# Nanobody substitutions against a DUF3006 domain-containing protein

Target, a DUF3006 domain-containing protein from Bacillaceae: MKGVLDRIEDGKYAVIIAEEVNKQFVILKDRLPNESQVSDWFDLQVEGDKIIDIQFDQLTTREKEAQIKNTRQRVQRKKTGSKFKRKK

Starting nanobody, numbered sequentially rather than by an antibody scheme: QVQLVESGGGLVQAGGSLRLSCAASGFTFPIVYSYWYRQAPGKEREWVAAIETETGKTRYADSVKGRFTISRDNAKNTVYLQMNSLKPEDTAVYYCNVLSKLDDLNFLLYWGQGTQVTVSA

All structures and binding effects described here were computed, and none was measured.

## L105Y

The CDR3 mutant L105Y scored below the starting design, which remained the reference. Leucine had rested against R31 in a target helix and hydrogen-bonded to it through its backbone. With tyrosine, no reliable binding pose emerged, so the reason was unclear.

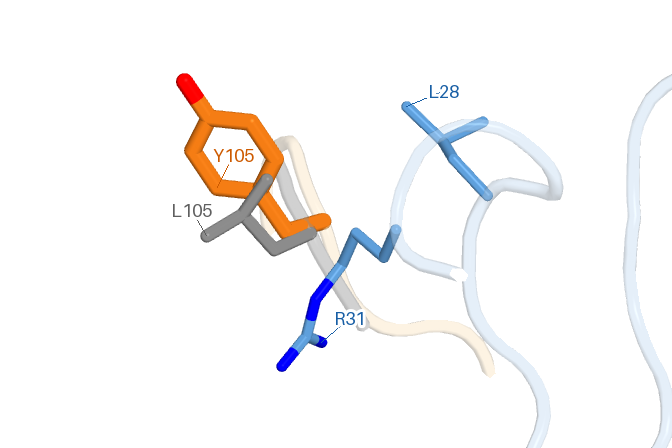
L105Y near target L28 and R31, with the old side chain gray, the new one orange and target residues blue. Each close-up shows one of several predicted models, with close polar atoms joined by dashes; the discussion ignores those that don't recur across predictions.

## D103E

D103E, also in CDR3, scored below the reference and was dropped. Aspartate had formed a salt bridge with target K50, whereas the mutant could not be placed with confidence. Glutamate keeps the charge but adds a carbon, suggesting that reach mattered as well.

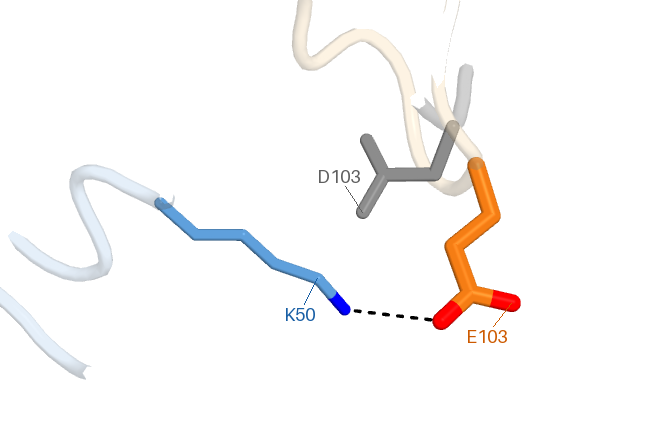
D103E beside target K50.

## L102I

With L102I, the design scored far above the reference and replaced it. Both side chains lay against target D49 and K50 from CDR3. Elsewhere, binder L109 traded target V15 for E9, while binder Y33 and L99 lost their packing on target Y13 and V26, respectively. These contacts did not explain so large a gain. Isoleucine branches closer to the backbone and may have favored a better loop shape.

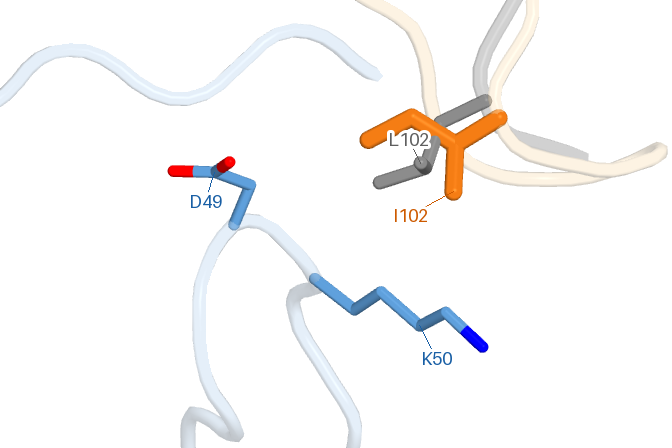
L102I beside target D49 and K50.

## L109H

L109H scored above the reference and was carried forward. This CDR3 leucine had touched target E9 and V26, with a backbone hydrogen bond to Q24. Histidine instead hydrogen-bonded to E9, and the framework's Y37 lost its own bond to that residue. In CDR1, V32 gained packing on target Y13, and Y33 on target D10 and Y13. A polar ring plausibly suited the acidic neighbor better than leucine did.

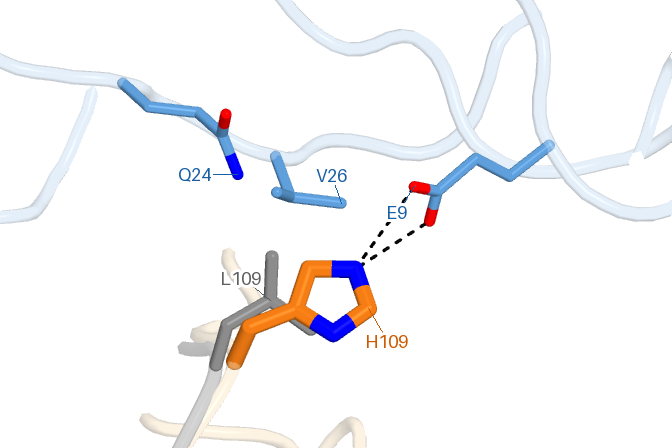
L109H with target E9, Q24 and V26, the old binder overlaid on the new pose.

## E52A/K101L/L105Y

Together, E52A/K101L/L105Y scored above the reference, and all three were kept. In a shifted pose, binder Y105 packed on target I27, L28 and R31, where leucine had reached only R31. It also formed a backbone-to-backbone hydrogen bond with target L28 and bonded to the backbones of I51 and I52.

E52A removed a CDR2 salt bridge to target K12, but binder E54 took it over. CDR3 position 101 made no lasting contact before or after. Binder Y33 gained a hydrogen bond to target D10 as Y35 let go of it, and binder L99 left target Y13.

The tyrosine was an appealing explanation, but it had lowered the score alone in the starting design. Its value probably depended on the other substitutions, and none of these three could be credited separately.

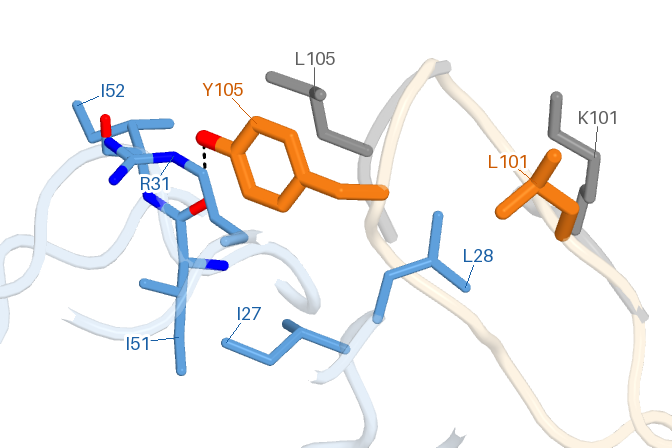
L105Y and K101L with target I27, L28, R31, I51 and I52.

## D103F

D103F scored far below the reference. Phenylalanine still leaned on target K50 but could not form the salt bridge. The pose moved, and binder Y105 lost its hydrogen bond to the backbone of target I52. Nonpolar contact with the lysine seemed a poor substitute for pairing with its charge.

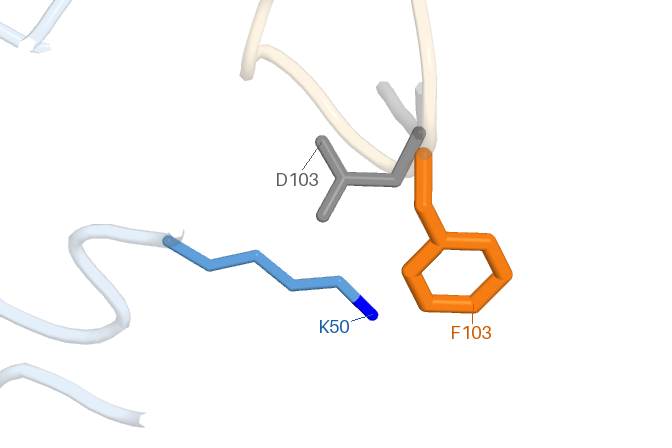
D103F beside target K50.

## I102V

The I102V mutant scored about level with the reference, so isoleucine stayed. Valine only grazed target K50, on which isoleucine had packed. Since both residues branch at the first side-chain carbon and leucine does not, shape near the backbone may have mattered more than that contact.

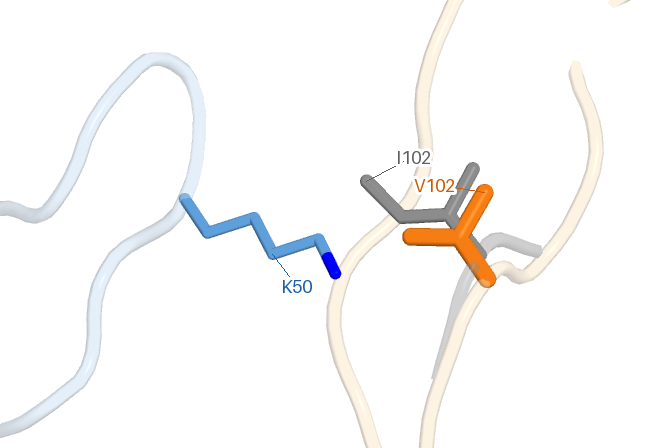
I102V beside target K50.

## Y105V/N106F/F107L

Three adjacent CDR3 substitutions, Y105V/N106F/F107L, scored far below the reference. Of the tyrosine's contacts, valine retained only packing on target R31. Binder F106 lay against target K50 and I52 but lacked asparagine's hydrogen bond to the I51 backbone. Binder L107 still touched target Y13, V26, I27 and L28, yet lost the backbone pairing with V26.

As the pose shifted, binder I102 and D103 released target K50, and binder L108 moved onto it. The lost hydrogen bonds to the target's strands offered a likely explanation, though the blame could not be divided.

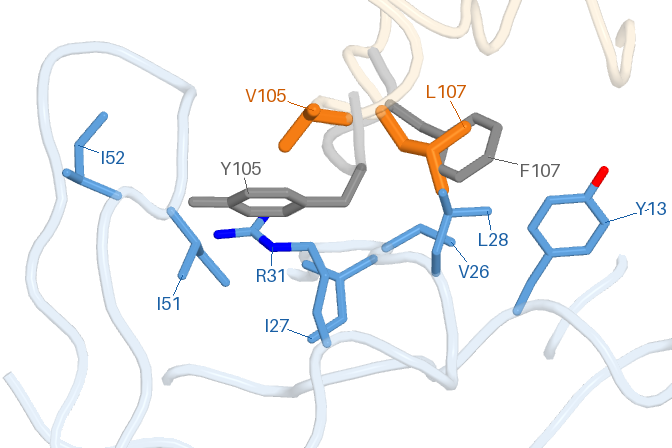
F107L and Y105V with target Y13, V26, I27, L28, R31, I51 and I52.

## V32F/Y35W/L99G

V32F/Y35W/L99G scored far below the reference and yielded no dependable pose. In CDR1, V32 and Y35 had rested on target Y13 and F84, respectively, while L99 in CDR3 had covered target V26. Enlarging two side chains and removing a third may have spoiled the fit in several places.

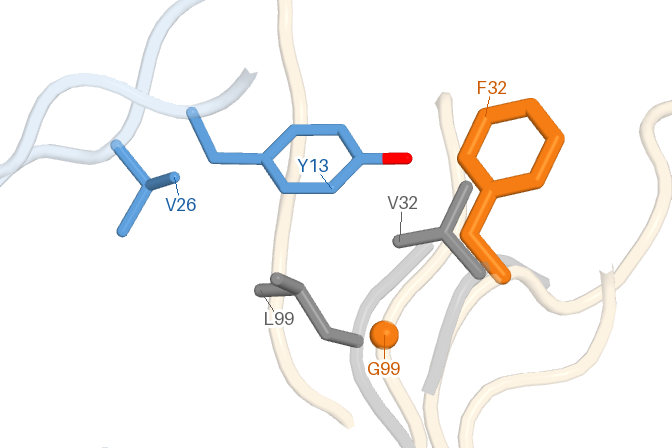
V32F and L99G near target Y13 and V26, the mutant overlaid on the reference pose.

## F29G

F29G left the score essentially unchanged and was not adopted. Neither residue at this CDR1 position touched the target consistently, which fitted the small effect of removing a whole ring.

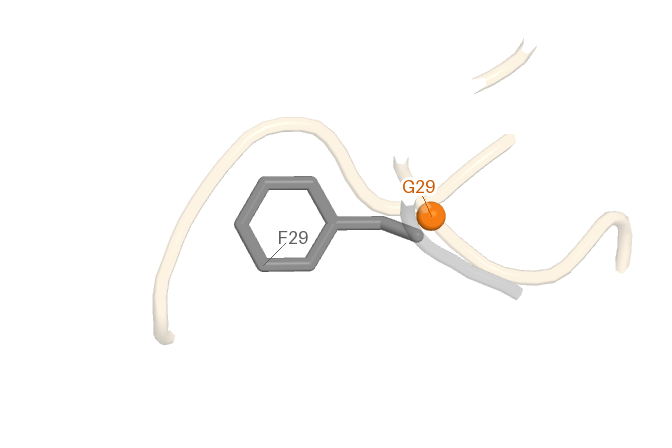
F29G, with no target residue near enough to draw.

## Y35R/D103N/L108R

The combination Y35R/D103N/L108R scored far below the reference, with no trustworthy pose. It removed the acid that paired with target K50 and put arginines where binder Y35 had packed on target F84 and binder L108 on target D49. All three substitutions made the binder more positive, perhaps unhelpfully near a lysine-rich surface, but their effects were not separated.

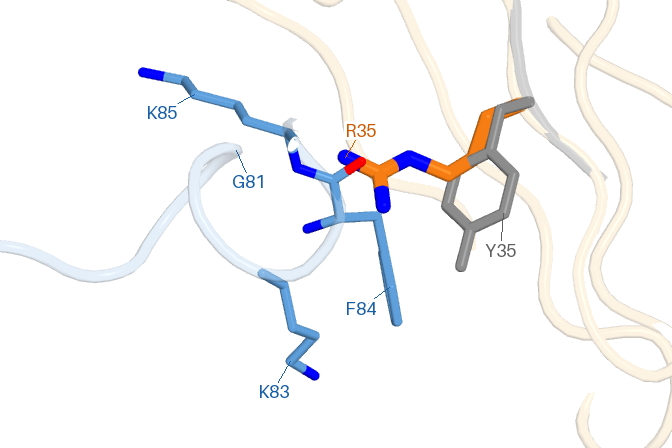
Y35R near target G81, K83, F84 and K85, the mutant overlaid on the reference pose.

## L99T

On its own, L99T scored far below the reference. Leucine had packed against target V26, and the mutant's placement was uncertain. Threonine is shorter and more polar, so it probably covered this hydrophobic strand residue less well.

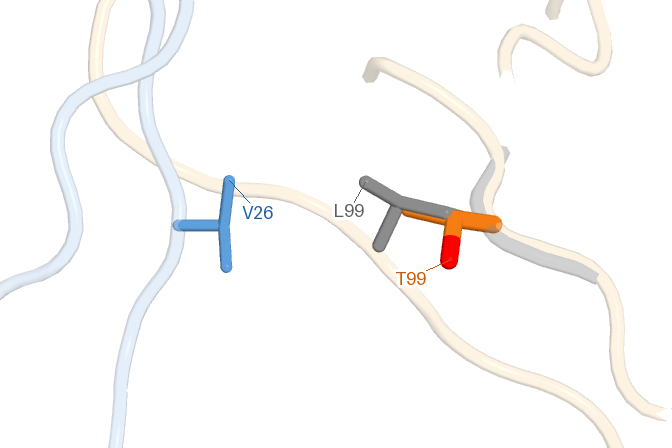
L99T near target V26, the mutant overlaid on the reference pose.

## F29G/E54D/F107Y

F29G/E54D/F107Y scored far below the reference. Binder position 29 again made no stable contact, and the shorter D54 lost the salt bridge to target K12. Binder Y107 preserved phenylalanine's contacts, but the pose changed and binder Y105 lost its packing on target I27 and its bonds to the I51 and I52 backbones. F29G had been neutral alone, which pointed toward the other two substitutions.

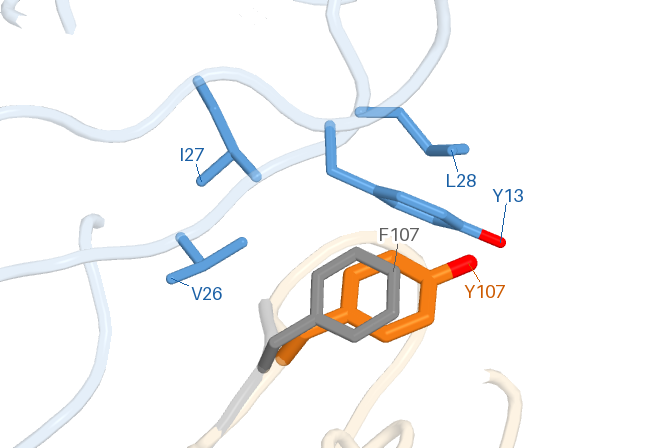
F107Y with target Y13, V26, I27 and L28.

## N106F

Tested alone, N106F scored far below the reference and gave no convincing pose. Asparagine had packed on target K50 and hydrogen-bonded to the backbone of I51. Phenylalanine is bulkier and has no polar group for that bond, and either difference could have been responsible.

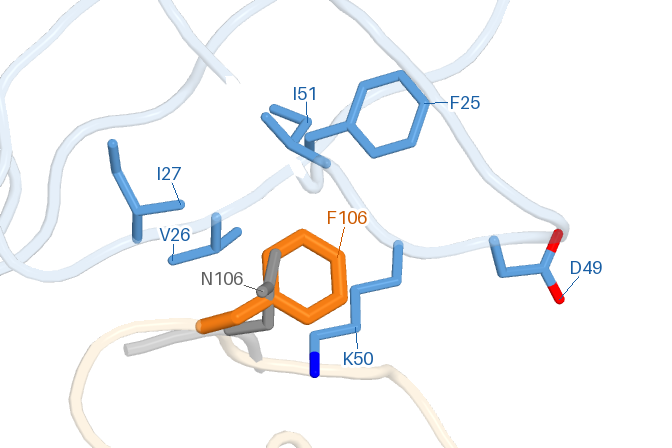
N106F with target F25, V26, I27, D49, K50 and I51.

## V32W

For V32W, the score fell far below the reference. Valine had sat against target Y13, whereas tryptophan reached K12 and L28. The binder shifted, and its L99 picked up the Y13 contact. The large ring may have displaced the binder from a better fit, despite touching more of the target.

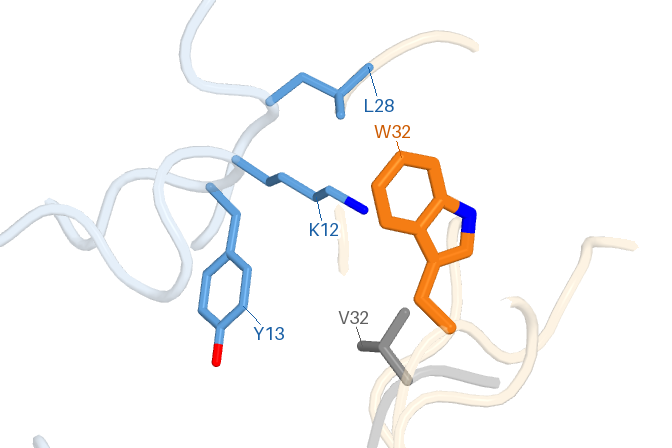
V32W with target K12, Y13 and L28.

## F107Y

F107Y by itself scored far below the reference. Tyrosine kept the packing on target Y13, V26, I27 and L28 and the backbone pairing with V26, although the pose moved. The contacts therefore did not explain the drop, but the added hydroxyl may have been awkward in this largely nonpolar patch. This substitution could have accounted for much of the loss in F29G/E54D/F107Y.

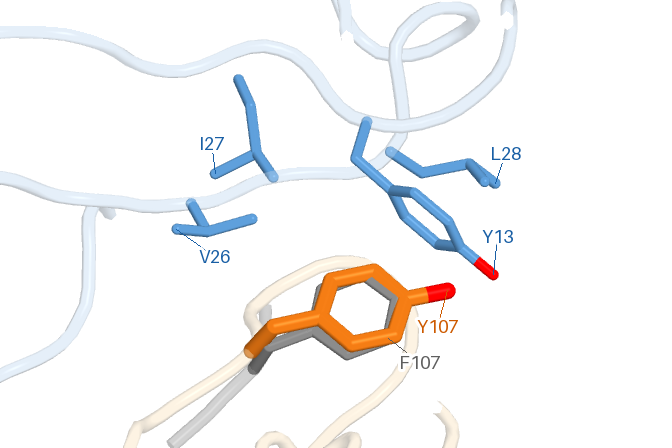
The single substitution F107Y with target Y13, V26, I27 and L28.

## Y35I/F107Y/L108F

Y35I/F107Y/L108F also scored far below the reference, and its pose was unresolved. The substitutions altered the side chains facing target F84, the patch around V26, and D49, respectively. Because F107Y was already costly alone, the result said little about the other two.

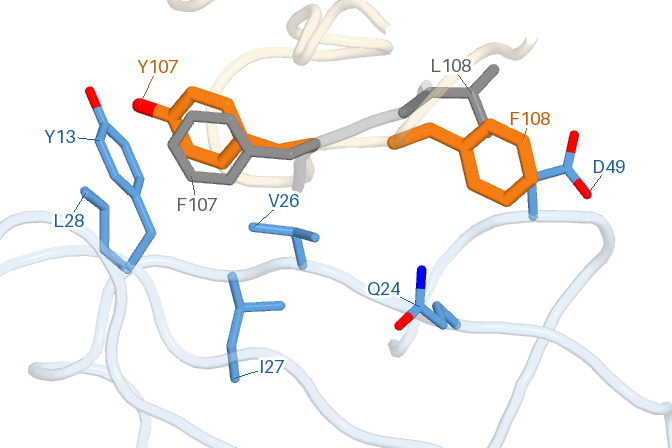
F107Y and L108F with target Y13, Q24, V26, I27, L28 and D49.

## Y35K

The Y35K mutant scored below the reference and was set aside. Tyrosine had packed on target F84. Lysine instead formed a salt bridge with target E9 but sat near the like charge of R7.

In the shifted pose, binder L99 gained contact with target Y13, binder I102 with target D49, and binder H109 hydrogen-bonded to target E9. Binder Y33 lost its bond to target D10 and its packing on Y13, and binder Y105 left target I27. Repulsion and lost packing may have outweighed the new pairing.

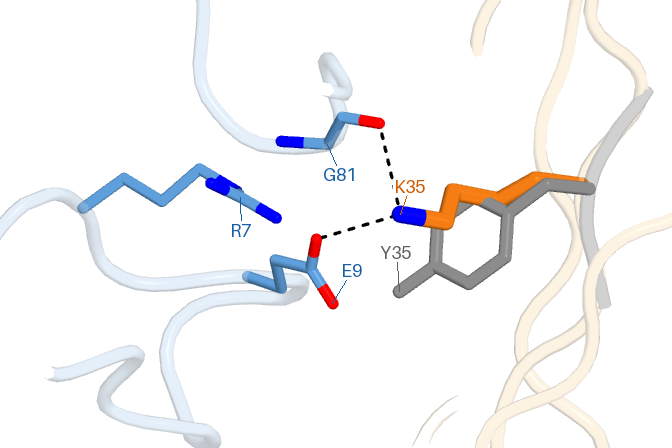
Y35K with target R7, E9 and G81, the old binder overlaid on the new pose.

## What the predictions favor

The best design carried E52A/K101L/L102I/L105Y/L109H. It scored far above the start, with a confidently predicted interface.

Final sequence: QVQLVESGGGLVQAGGSLRLSCAASGFTFPIVYSYWYRQAPGKEREWVAAIATETGKTRYADSVKGRFTISRDNAKNTVYLQMNSLKPEDTAVYYCNVLSLIDDYNFLHYWGQGTQVTVSA

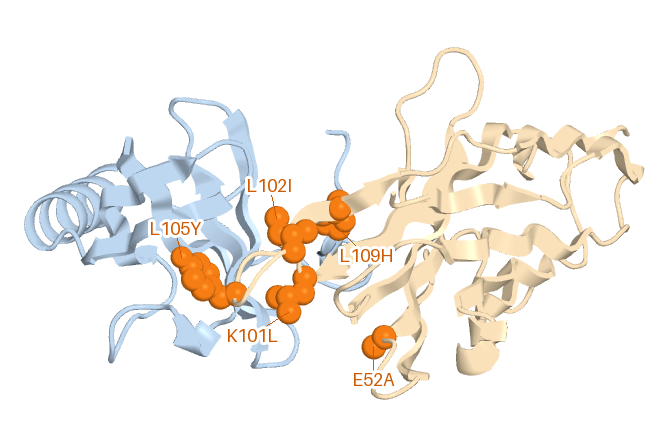
The final complex, with the target pale blue, the binder pale orange and side chains that differ from the start as orange spheres.

The predictions favor a CDR3 that covers the target's V26–L28 strand and hydrogen-bonds to exposed backbone. That means phenylalanine at binder 107, asparagine at 106 for target I51, leucine at 99 for target V26 and, alongside the other retained substitutions, tyrosine at 105. Near target K50, they favor aspartate at binder 103 and isoleucine or valine at 102. Histidine was preferred to leucine at binder 109, although its bond to target E9 did not persist in the final model.

Around this core, the modelled interface uses a small hydrophobic residue at binder 32 against target Y13, and tyrosines at binder 33 and 35 for target D10, Y13 and F84. Binder E54 pairs with target K12 and binder L108 rests on target D49, though neither was varied alone.

The predictions argue against a hydroxyl at binder 107, a bulky ring at 32 or 106, a short polar residue at 99, lysine at 35, and lengthening or removing the acid at 103.